# Editing an antibody against a bacterial Toprim domain

The site on this bacterial Toprim domain-containing protein posed a problem of mixed chemistry. Glutamates and aspartates crowded its helices and loops, but arginines, a histidine, a proline and small hydrophobic patches lay among them. A binder had to cover this surface while compensating for the water stripped from its charged groups. All structures and binding effects described here were computed, and none was measured.

Target sequence: MDGERIVIVEGITDKRKIKKILAEDIEIICTHGTLGIERMEELILDYNLDERRVYILVDEDDSGYKLRKQLTAELPHAVHIYIDKAFREVAATPEPELARALLNRHFKVKSIYLI

Starting antibody Fv: VH: QVQLTESGPGLVAPSQSLSITCTVSGFDIKYSFFHWVRQPPGKGLEWLVVITENDIHFYNSALKSRLSISKDNSKSQVFLKMNSLQTDDTAMYYCARSNLESYWGQGTTLTVSS VL: DIELTQSPATLSVTPGDSVSLSCRASQSVRRRLHWYQQKSHESPRLLIKYVSNLESGIPSRFSGSGSGTDFTLSINSVETEDFGMYFCQQRFLYPYTFGGGTKLEIK

Folding the sequences together gives this model.
Amino acid sequence: MDGERIVIVEGITDKRKIKKILAEDIEIICTHGTLGIERMEELILDYNLDERRVYILVDEDDSGYKLRKQLTAELPHAVHIYIDKAFREVAATPEPELARALLNRHFKVKSIYLI
Amino acid sequence: QVQLTESGPGLVAPSQSLSITCTVSGFDIKYSFFHWVRQPPGKGLEWLVVITENDIHFYNSALKSRLSISKDNSKSQVFLKMNSLQTDDTAMYYCARSNLESYWGQGTTLTVSS
Amino acid sequence: DIELTQSPATLSVTPGDSVSLSCRASQSVRRRLHWYQQKSHESPRLLIKYVSNLESGIPSRFSGSGSGTDFTLSINSVETEDFGMYFCQQRFLYPYTFGGGTKLEIK
Repeated sequence: MDGERIVIVEGITDKRKIKKILAEDIEIICTHGTLGIERMEELILDYNLDERRVYILVDEDDSGYKLRKQLTAELPHAVHIYIDKAFREVAATPEPELARALLNRHFKVKSIYLI
Repeated sequence: QVQLTESGPGLVAPSQSLSITCTVSGFDIKYSFFHWVRQPPGKGLEWLVVITENDIHFYNSALKSRLSISKDNSKSQVFLKMNSLQTDDTAMYYCARSNLESYWGQGTTLTVSS
Repeated sequence: DIELTQSPATLSVTPGDSVSLSCRASQSVRRRLHWYQQKSHESPRLLIKYVSNLESGIPSRFSGSGSGTDFTLSINSVETEDFGMYFCQQRFLYPYTFGGGTKLEIK
């Protein structure tokens, strides 16, 4: 059932942090930076992204902005999750703040992070 | 098993509006994309619209001023509305689910005739 | 809108023949090209996603190839149950579009 939702993040540290906060098993894929056309196509085909519930959670810096723009152009149905720009990076965002961002998009989060 | 069943008025006069319902069983429609596709008699397939699981809509360019799509998750139903019907809107209308596996309904015929 | 042109419009063959059906796009659709089969009095059935990925339950005599603007559906040794209409569809840009179809019929 929940195997249909997928979160796209930039790097492995982002993925680990989100997995720690979530109270459910969600597929999370890493782009490892901005994508070339072939890598973007591979990602879409391998994960069937044009027909899945896609959530974009990337940094609030120049590379994150570029990646969000690329992903928006390819996946116009995707839902955006934003962190507070003051933290700039997903990995640097305090767990309670990140948990609230996920909760606002109806993900189940561990209660220890809701303060 | 997943089943999609279209139901509609069958025969409609020109200038009237169409409302067709796709009733889905065996699956919670909250989590899937749903498409409407039509096929005039003896002709090819024409894609009309999609509704995503998060209620984003994309429409056929030529028809978008006349089309709307909606769903009711509690009733497990997807709805197609089309205004200002003309005789060339006569077709078989299909709903289809496109996540993970592709499922199509059997279709419902609309005839637009005076 | 992206136009898909299928050729030939009709293909008459004897069971056991091998055939190829062409689909050409008016602009690149990369690999977001899908194939459907529609038998008489039936709903369309997805055969192949993303150019070459066979859907579950589709016989291995079906295959697809191509990229960009030029795509081919191949059927190795046509069987009697394969006769019907075949449509390509692009899912690269909205609005999604279908080709006009190729009718595969018995000679």

Heavy-chain residues carry the prefix H:, light-chain residues carry L:, and target residues have no prefix. Numbering runs sequentially along each chain and follows no antibody scheme. Each mutant was built on the running best, initially the starting design, and compared with it.

## H:E53K

In CDR-H2, H:Glu53 lay against target Arg53 and formed a salt bridge with it. Replacing it with lysine caused a large decrease in predicted affinity. The mutant could not be placed reliably on the target, so its contacts were unknown. Charge reversal probably turned an attraction to the arginine into a repulsion.

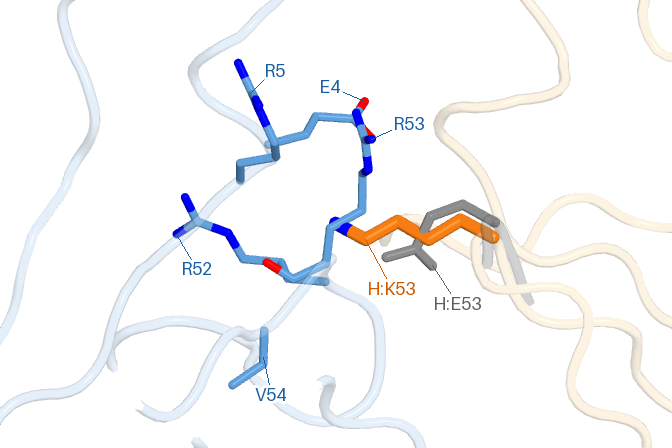
H:E53K overlaid on the earlier design's pose, with the old side chain gray, the new one orange, and target residues including Arg52 and Arg53 blue. Each close-up shows one of several predicted models, with close polar atoms joined by dashes; the discussion ignores those that don't recur across predictions.

## H:F33D/H:I56Y

H:Phe33 in CDR-H1 and H:Ile56 in CDR-H2 both rested on target His77. With aspartate and tyrosine in their places, predicted affinity fell sharply. No dependable binding geometry emerged. The aspartate may have traded useful ring packing for a charge near target Glu51, or the tyrosine may have been too bulky, but their effects could not be separated.

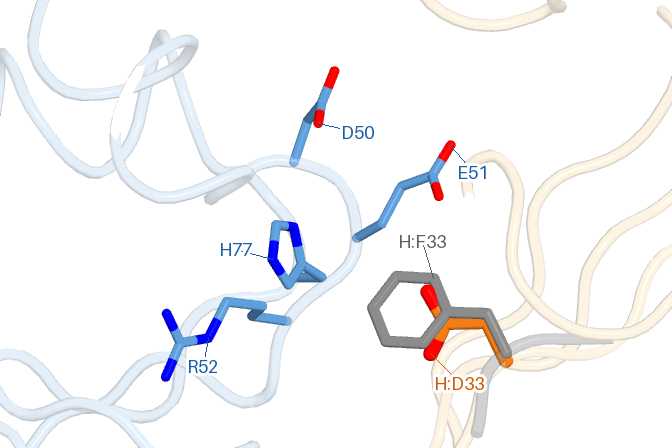
H:F33D overlaid on the earlier design's pose, near target Asp50, Glu51, Arg52 and His77.

## L:R30G

L:Arg30 in CDR-L1 lay along Ile37 and Glu41 of a target helix and made salt bridges to Glu41 and Glu74. Predicted affinity decreased greatly with glycine here, and the position of the antibody became uncertain. Removing the side chain presumably cost both the charge pairing and the packing, and glycine may also have loosened the loop.

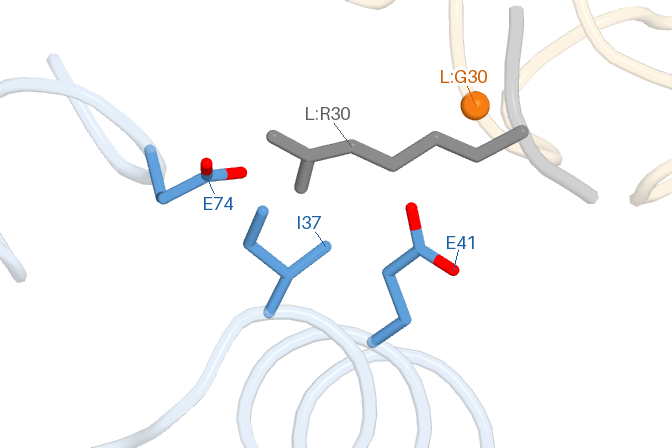
L:R30G with target Ile37, Glu41 and Glu74.

## L:F92K

L:Phe92 in CDR-L3 had no persistent contact with the target. Changing it to lysine increased predicted affinity, and this mutant became the running best.

The lysine made no lasting contact either. Elsewhere, L:Arg32 gained a salt bridge to Asp50 and a hydrogen bond to the Glu74 backbone, and H:Phe58 settled against His77, while H:Asn54 lost its hydrogen bond to the His77 backbone. The benefit seemed indirect, perhaps arising from extra positive charge near an acidic surface or a small adjustment of the neighboring loops.

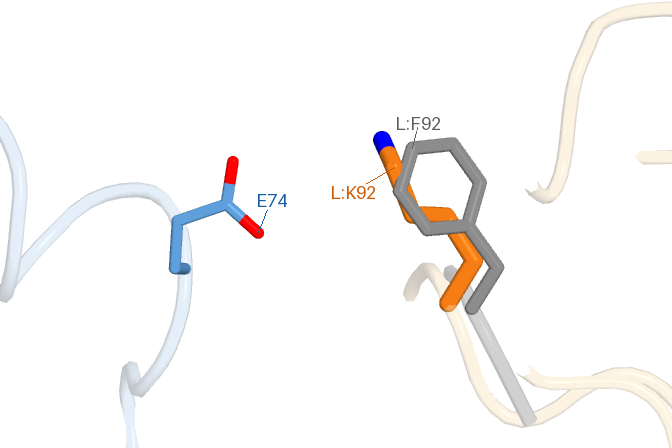
L:F92K with target Glu74.

## H:H35S

H:His35 in CDR-H1 only grazed target Glu51. Serine at this position lowered predicted affinity, and the edit was dropped.

The serine had no stable contact with the target. The H:Leu100 backbone gained a hydrogen bond to Glu51, but H:Ile56 and H:Phe58 came away from His77. The histidine may have supported the shape of the binding surface, giving it more importance than its own contact suggested.

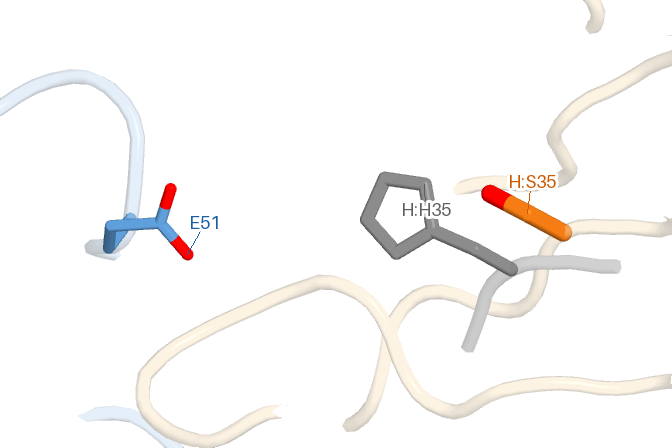
H:H35S with target Glu51.

## L:Y50R

L:Tyr50 in CDR-L2 covered target Leu45 and Asn48 and hydrogen-bonded to Asn48 and Asp50. An arginine in its place brought a decrease in predicted affinity.

The arginine kept the packing and the bond to Asn48, and it formed a salt bridge with Asp50. However, L:Arg32 lost its own bridge to Asp50 and its bond to the Glu74 backbone. The arginines apparently competed for the same carboxylate, so the new ion pair merely displaced an existing one.

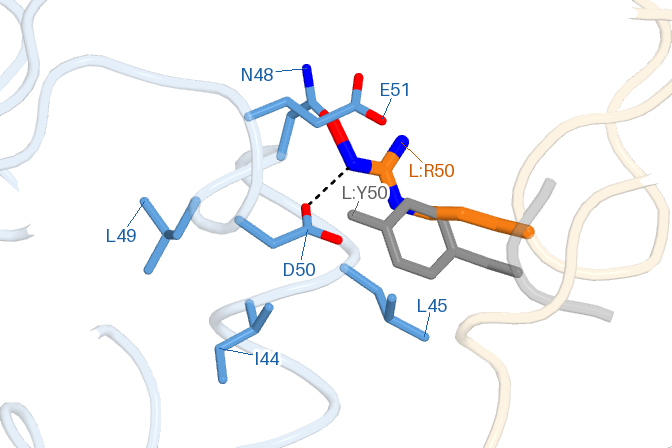
L:Y50R with the target segment that includes Leu45, Asn48 and Asp50.

## H:N99Q/H:L100K

In CDR-H3 of the running best, H:Asn99 brushed target Glu51 and H:Leu100 packed against it. Predicted affinity rose when they became glutamine and lysine, and both edits were carried forward alongside L:F92K.

H:Gln99 lay against Glu51 and hydrogen-bonded to its backbone, while H:Lys100 came just within reach of Glu4. The framework residue L:Lys49 gained a salt bridge to Glu51, and H:Ile56 lost its packing on His77. Longer reach and added positive charge plausibly suited these acidic loops, although neither edit could be credited alone.

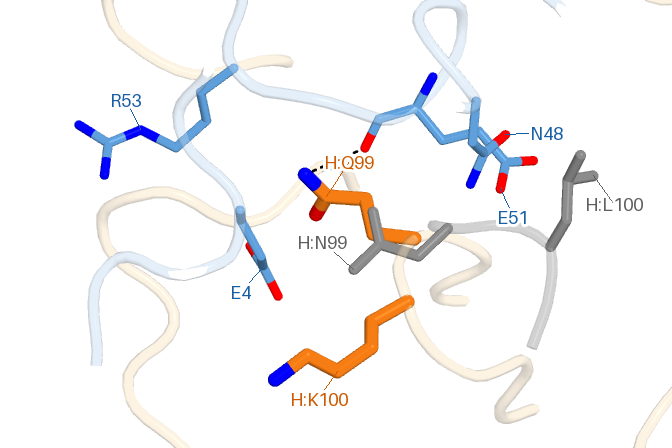
H:N99Q/H:L100K with target Glu4, Asn48, Glu51 and Arg53.

## H:E53S

By this point H:Glu53 had a hydrogen bond to target Tyr55 as well as its packing and salt bridge with Arg53. The serine mutant showed decreased predicted affinity.

Serine scarcely reached Arg53, and H:Gln99 lost its packing on Glu51, though H:Ile56 returned to His77. Together with the lysine result, this suggested that the position needed a negative charge, for which a small hydroxyl group was a poor substitute.

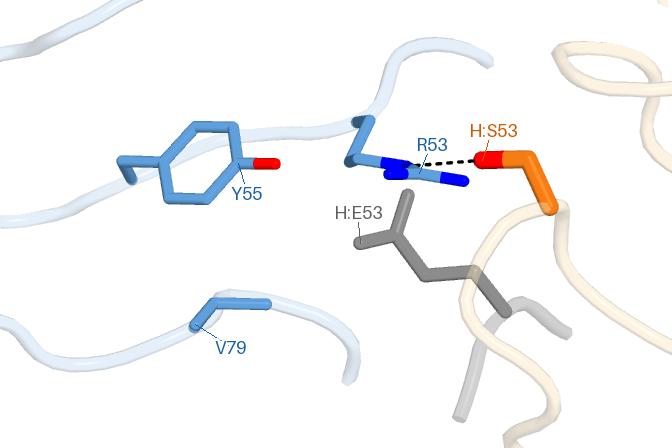
H:E53S with target Arg53, Tyr55 and Val79.

## H:S98D

H:Ser98 in CDR-H3 was hydrogen-bonded to target Glu51. With aspartate there, predicted affinity went down.

The aspartate made only marginal contact with Glu51. The bond from H:Glu53 to Tyr55 and the bridge from L:Arg32 to Asp50 also disappeared. A carboxylate brought close to another carboxylate was a likely source of repulsion.

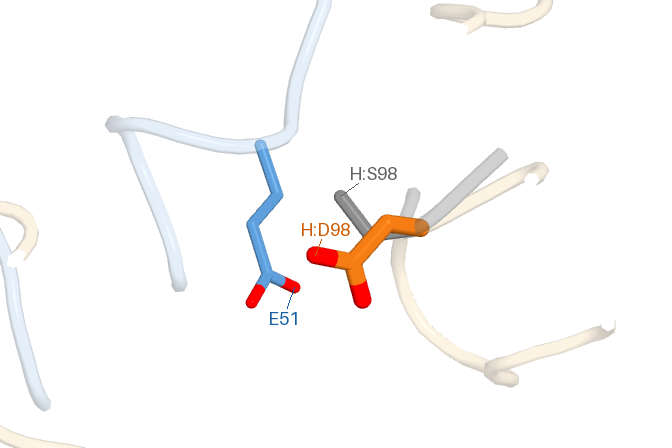
H:S98D with target Glu51.

## H:S98T

The same H:Ser98, with its hydrogen bond to Glu51, was next changed to threonine. Predicted affinity was essentially unchanged, and the running best kept its serine.

Threonine also gave up the hydrogen bond and only skimmed Glu51. That bond therefore seemed dispensable, which pointed to charge as the likelier cause of the aspartate penalty.

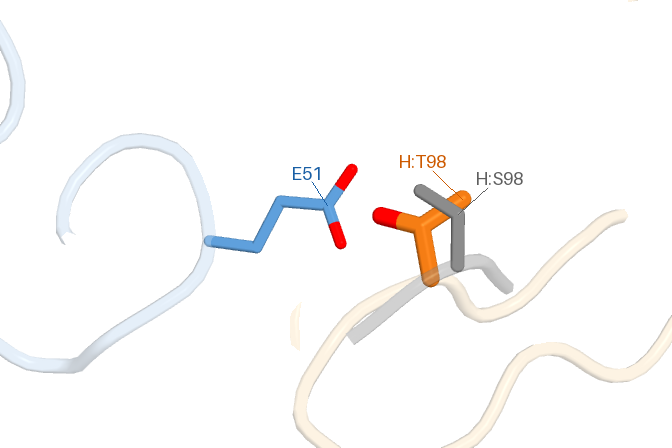
H:S98T with target Glu51.

## H:I56Q

H:Ile56 now had only a glancing contact with target His77. Glutamine left predicted affinity about level and was not adopted.

It packed against His77 and hydrogen-bonded to the Pro76 backbone, while H:Glu53 lost its bond to Tyr55. The gains and the loss may have cancelled, and a new hydrogen bond often adds little when it replaces one to water.

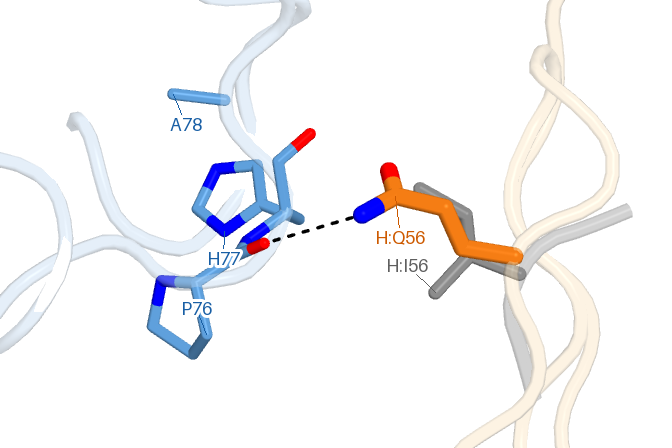
H:I56Q with target Pro76, His77 and Ala78.

## L:Y94D

L:Tyr94 in CDR-L3 rested against target Pro76. A large decrease in predicted affinity followed its replacement by aspartate.

The aspartate found no lasting partner, and L:Arg32 lost its salt bridge to Glu41. Aromatic rings pack well against proline, so the edit probably removed a useful nonpolar contact while adding negative charge to a face that met acidic residues.

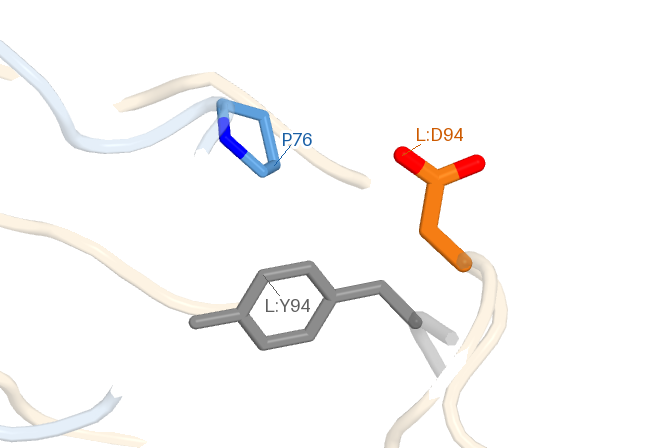
L:Y94D with target Pro76.

## H:F33L/L:Y50D

H:Phe33 spanned target Glu51, Arg52 and His77, while L:Tyr50 covered Leu45 and Asn48 and hydrogen-bonded to Asn48. Substituting leucine and aspartate, respectively, decreased predicted affinity steeply.

The leucine retained only His77. The aspartate still touched Leu45 but sat close to the like charge of target Asp50. New contacts to Glu51 came from the H:Lys100 backbone and L:Lys49, whereas H:Gln99 and H:Glu53 lost hydrogen bonds. Reduced coverage and charge repulsion were both plausible causes, in unknown proportions.

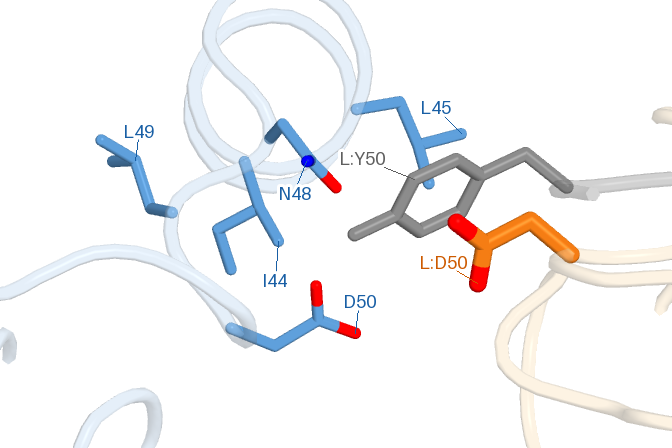
L:Y50D with target Ile44, Leu45, Asn48, Leu49 and Asp50.

## L:R30H

L:Arg30 still lay on target Ile37 and Glu41, with salt bridges to Glu41 and Glu74. Histidine here reduced predicted affinity.

It packed against Glu41 and hydrogen-bonded to it, but no longer reached Ile37 or Glu74. L:Lys92 picked up a bridge to Glu74, while the L:Arg31 backbone lost its bond to Glu41 and L:Arg32 lost its bridge to Asp50. Shorter and mostly neutral, histidine seemed to do only part of the arginine's job, which would explain a smaller penalty than that of glycine.

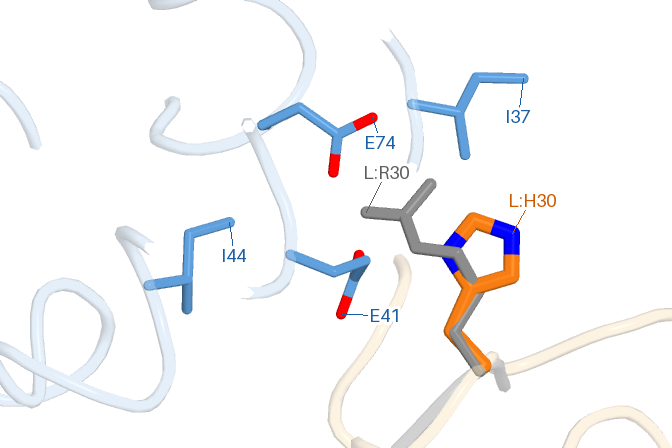
L:R30H with target Ile37, Glu41, Ile44 and Glu74.

## H:Q99K/L:Y50H

H:Gln99 lay against target Glu51 and bonded to its backbone, and L:Tyr50 sat over Leu45 and Asn48. With lysine and histidine at these positions, the decrease in predicted affinity was large.

The lysine left Glu51 for Asp2. The histidine kept Leu45 and bonded to Asp50 but lost Asn48. H:Phe27 and L:His34 gained contacts, while the H:Phe33 packing on Glu51, the H:Glu53 bond to Tyr55 and the L:Arg32 bridge to Asp50 vanished. Either edit could have disturbed the fit around this target loop, and the added positive charge did not make up for it.

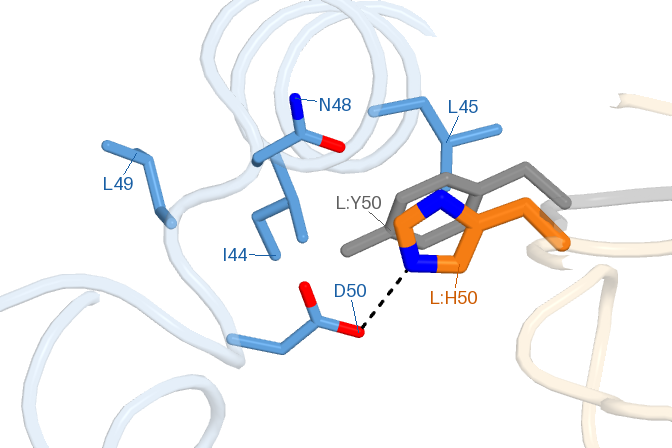
L:Y50H with the target segment that includes Leu45, Asn48 and Asp50.

## H:E53D

H:Glu53, paired with target Arg53 and hydrogen-bonded to Tyr55, was shortened to aspartate. This produced an increase in predicted affinity, and the mutant took over as the running best.

Aspartate preserved the packing and salt bridge with Arg53 but gave up the Tyr55 bond. H:Ile56 regained His77, and H:Arg97 formed a salt bridge with Asp2. The shorter acid may have let the heavy chain seat better while keeping the charge that lysine and serine lacked.

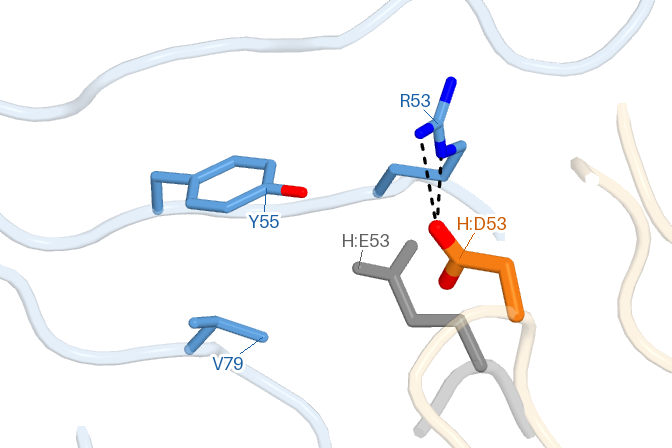
H:E53D with target Arg53, Tyr55 and Val79.

## H:R97K/L:R30I

H:Arg97 in CDR-H3 packed and paired with target Asp2, while L:Arg30 held Ile37, Glu41 and Glu74. Predicted affinity dropped a long way when they became lysine and isoleucine.

The lysine lost Asp2 and only approached Glu4, and the isoleucine kept just the packing on Glu41. L:Arg32 left Asp50 as L:Tyr50 engaged it, the L:Arg31 backbone bond to Glu41 broke, and H:Tyr31 met Arg5. The result fitted the earlier signs that L:Arg30 needed its length and charge, but the share due to H:R97K remained unknown.

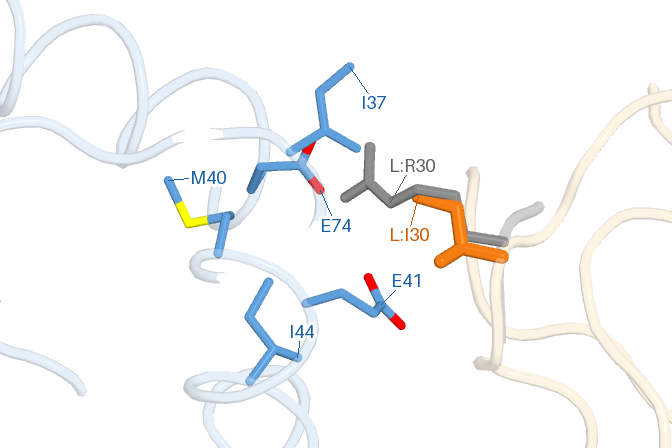
L:R30I with target Ile37, Met40, Glu41, Ile44 and Glu74.

## H:I56K

H:Ile56 was once more lying against target His77. Lysine made no appreciable difference to predicted affinity, so isoleucine stayed.

The lysine kept the His77 packing and added hydrogen bonds to the backbones of Pro76 and Ala78. As with glutamine, these bonds may have done little more than repay the cost of displacing water.

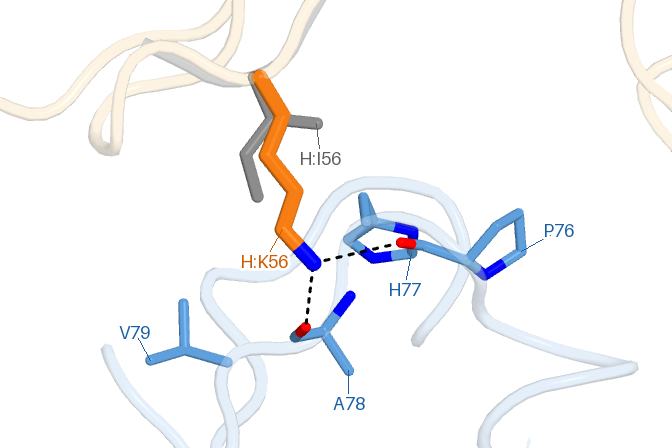
H:I56K with target Pro76, His77, Ala78 and Val79.

## The resulting design

The best design overall carried H:E53D/H:N99Q/H:L100K/L:F92K. Its predicted affinity showed a large increase over the start, and its interface was modelled with confidence. In this model H:Lys100 formed a salt bridge with Glu4, and H:Gln99 packed against Glu51 without the earlier backbone bond.

Final sequence: VH: QVQLTESGPGLVAPSQSLSITCTVSGFDIKYSFFHWVRQPPGKGLEWLVVITDNDIHFYNSALKSRLSISKDNSKSQVFLKMNSLQTDDTAMYYCARSQKESYWGQGTTLTVSS VL: DIELTQSPATLSVTPGDSVSLSCRASQSVRRRLHWYQQKSHESPRLLIKYVSNLESGIPSRFSGSGSGTDFTLSINSVETEDFGMYFCQQRKLYPYTFGGGTKLEIK

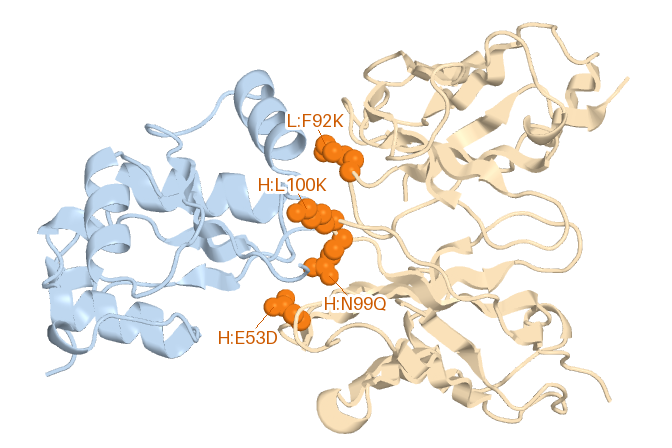
The whole final complex, with the target pale blue, the binder pale orange and the side chains that differ from the start shown as orange spheres.

## What this target wants from a binder

The predictions favored long, positively charged side chains facing the target's acids. L:Arg30, spanning Glu41 and Glu74, had the clearest support. Other modelled pairings, not tested individually, linked L:Arg32 to Glu41, Asp50 and Glu74, L:Lys49 and L:Arg91 to Glu51, H:Arg97 to Asp2, and H:Lys100 to Glu4. L:Lys92 helped without a persistent contact. Opposite target Arg53 the preference reversed, and H:Asp53 was the best residue tried.

Aromatic side chains were favored between the charges, with L:Tyr94 on Pro76 and L:Tyr50 on Leu45 and Asn48. H:Phe33 across Glu51, Arg52 and His77 also looked worth keeping, though it was only changed alongside other edits. H:His35 was preferred to serine, and H:Gln99 did well together with H:Lys100. There was some freedom at H:56, which accepted glutamine or lysine, and at H:98, which accepted threonine.

The predictions argued against placing acids beside Asp50 and Glu51, removing the negative charge facing Arg53, shortening L:Arg30, or trading the ring on Pro76 for an acid. They also discouraged adding a positive charge that only took an acidic partner away from a neighboring arginine.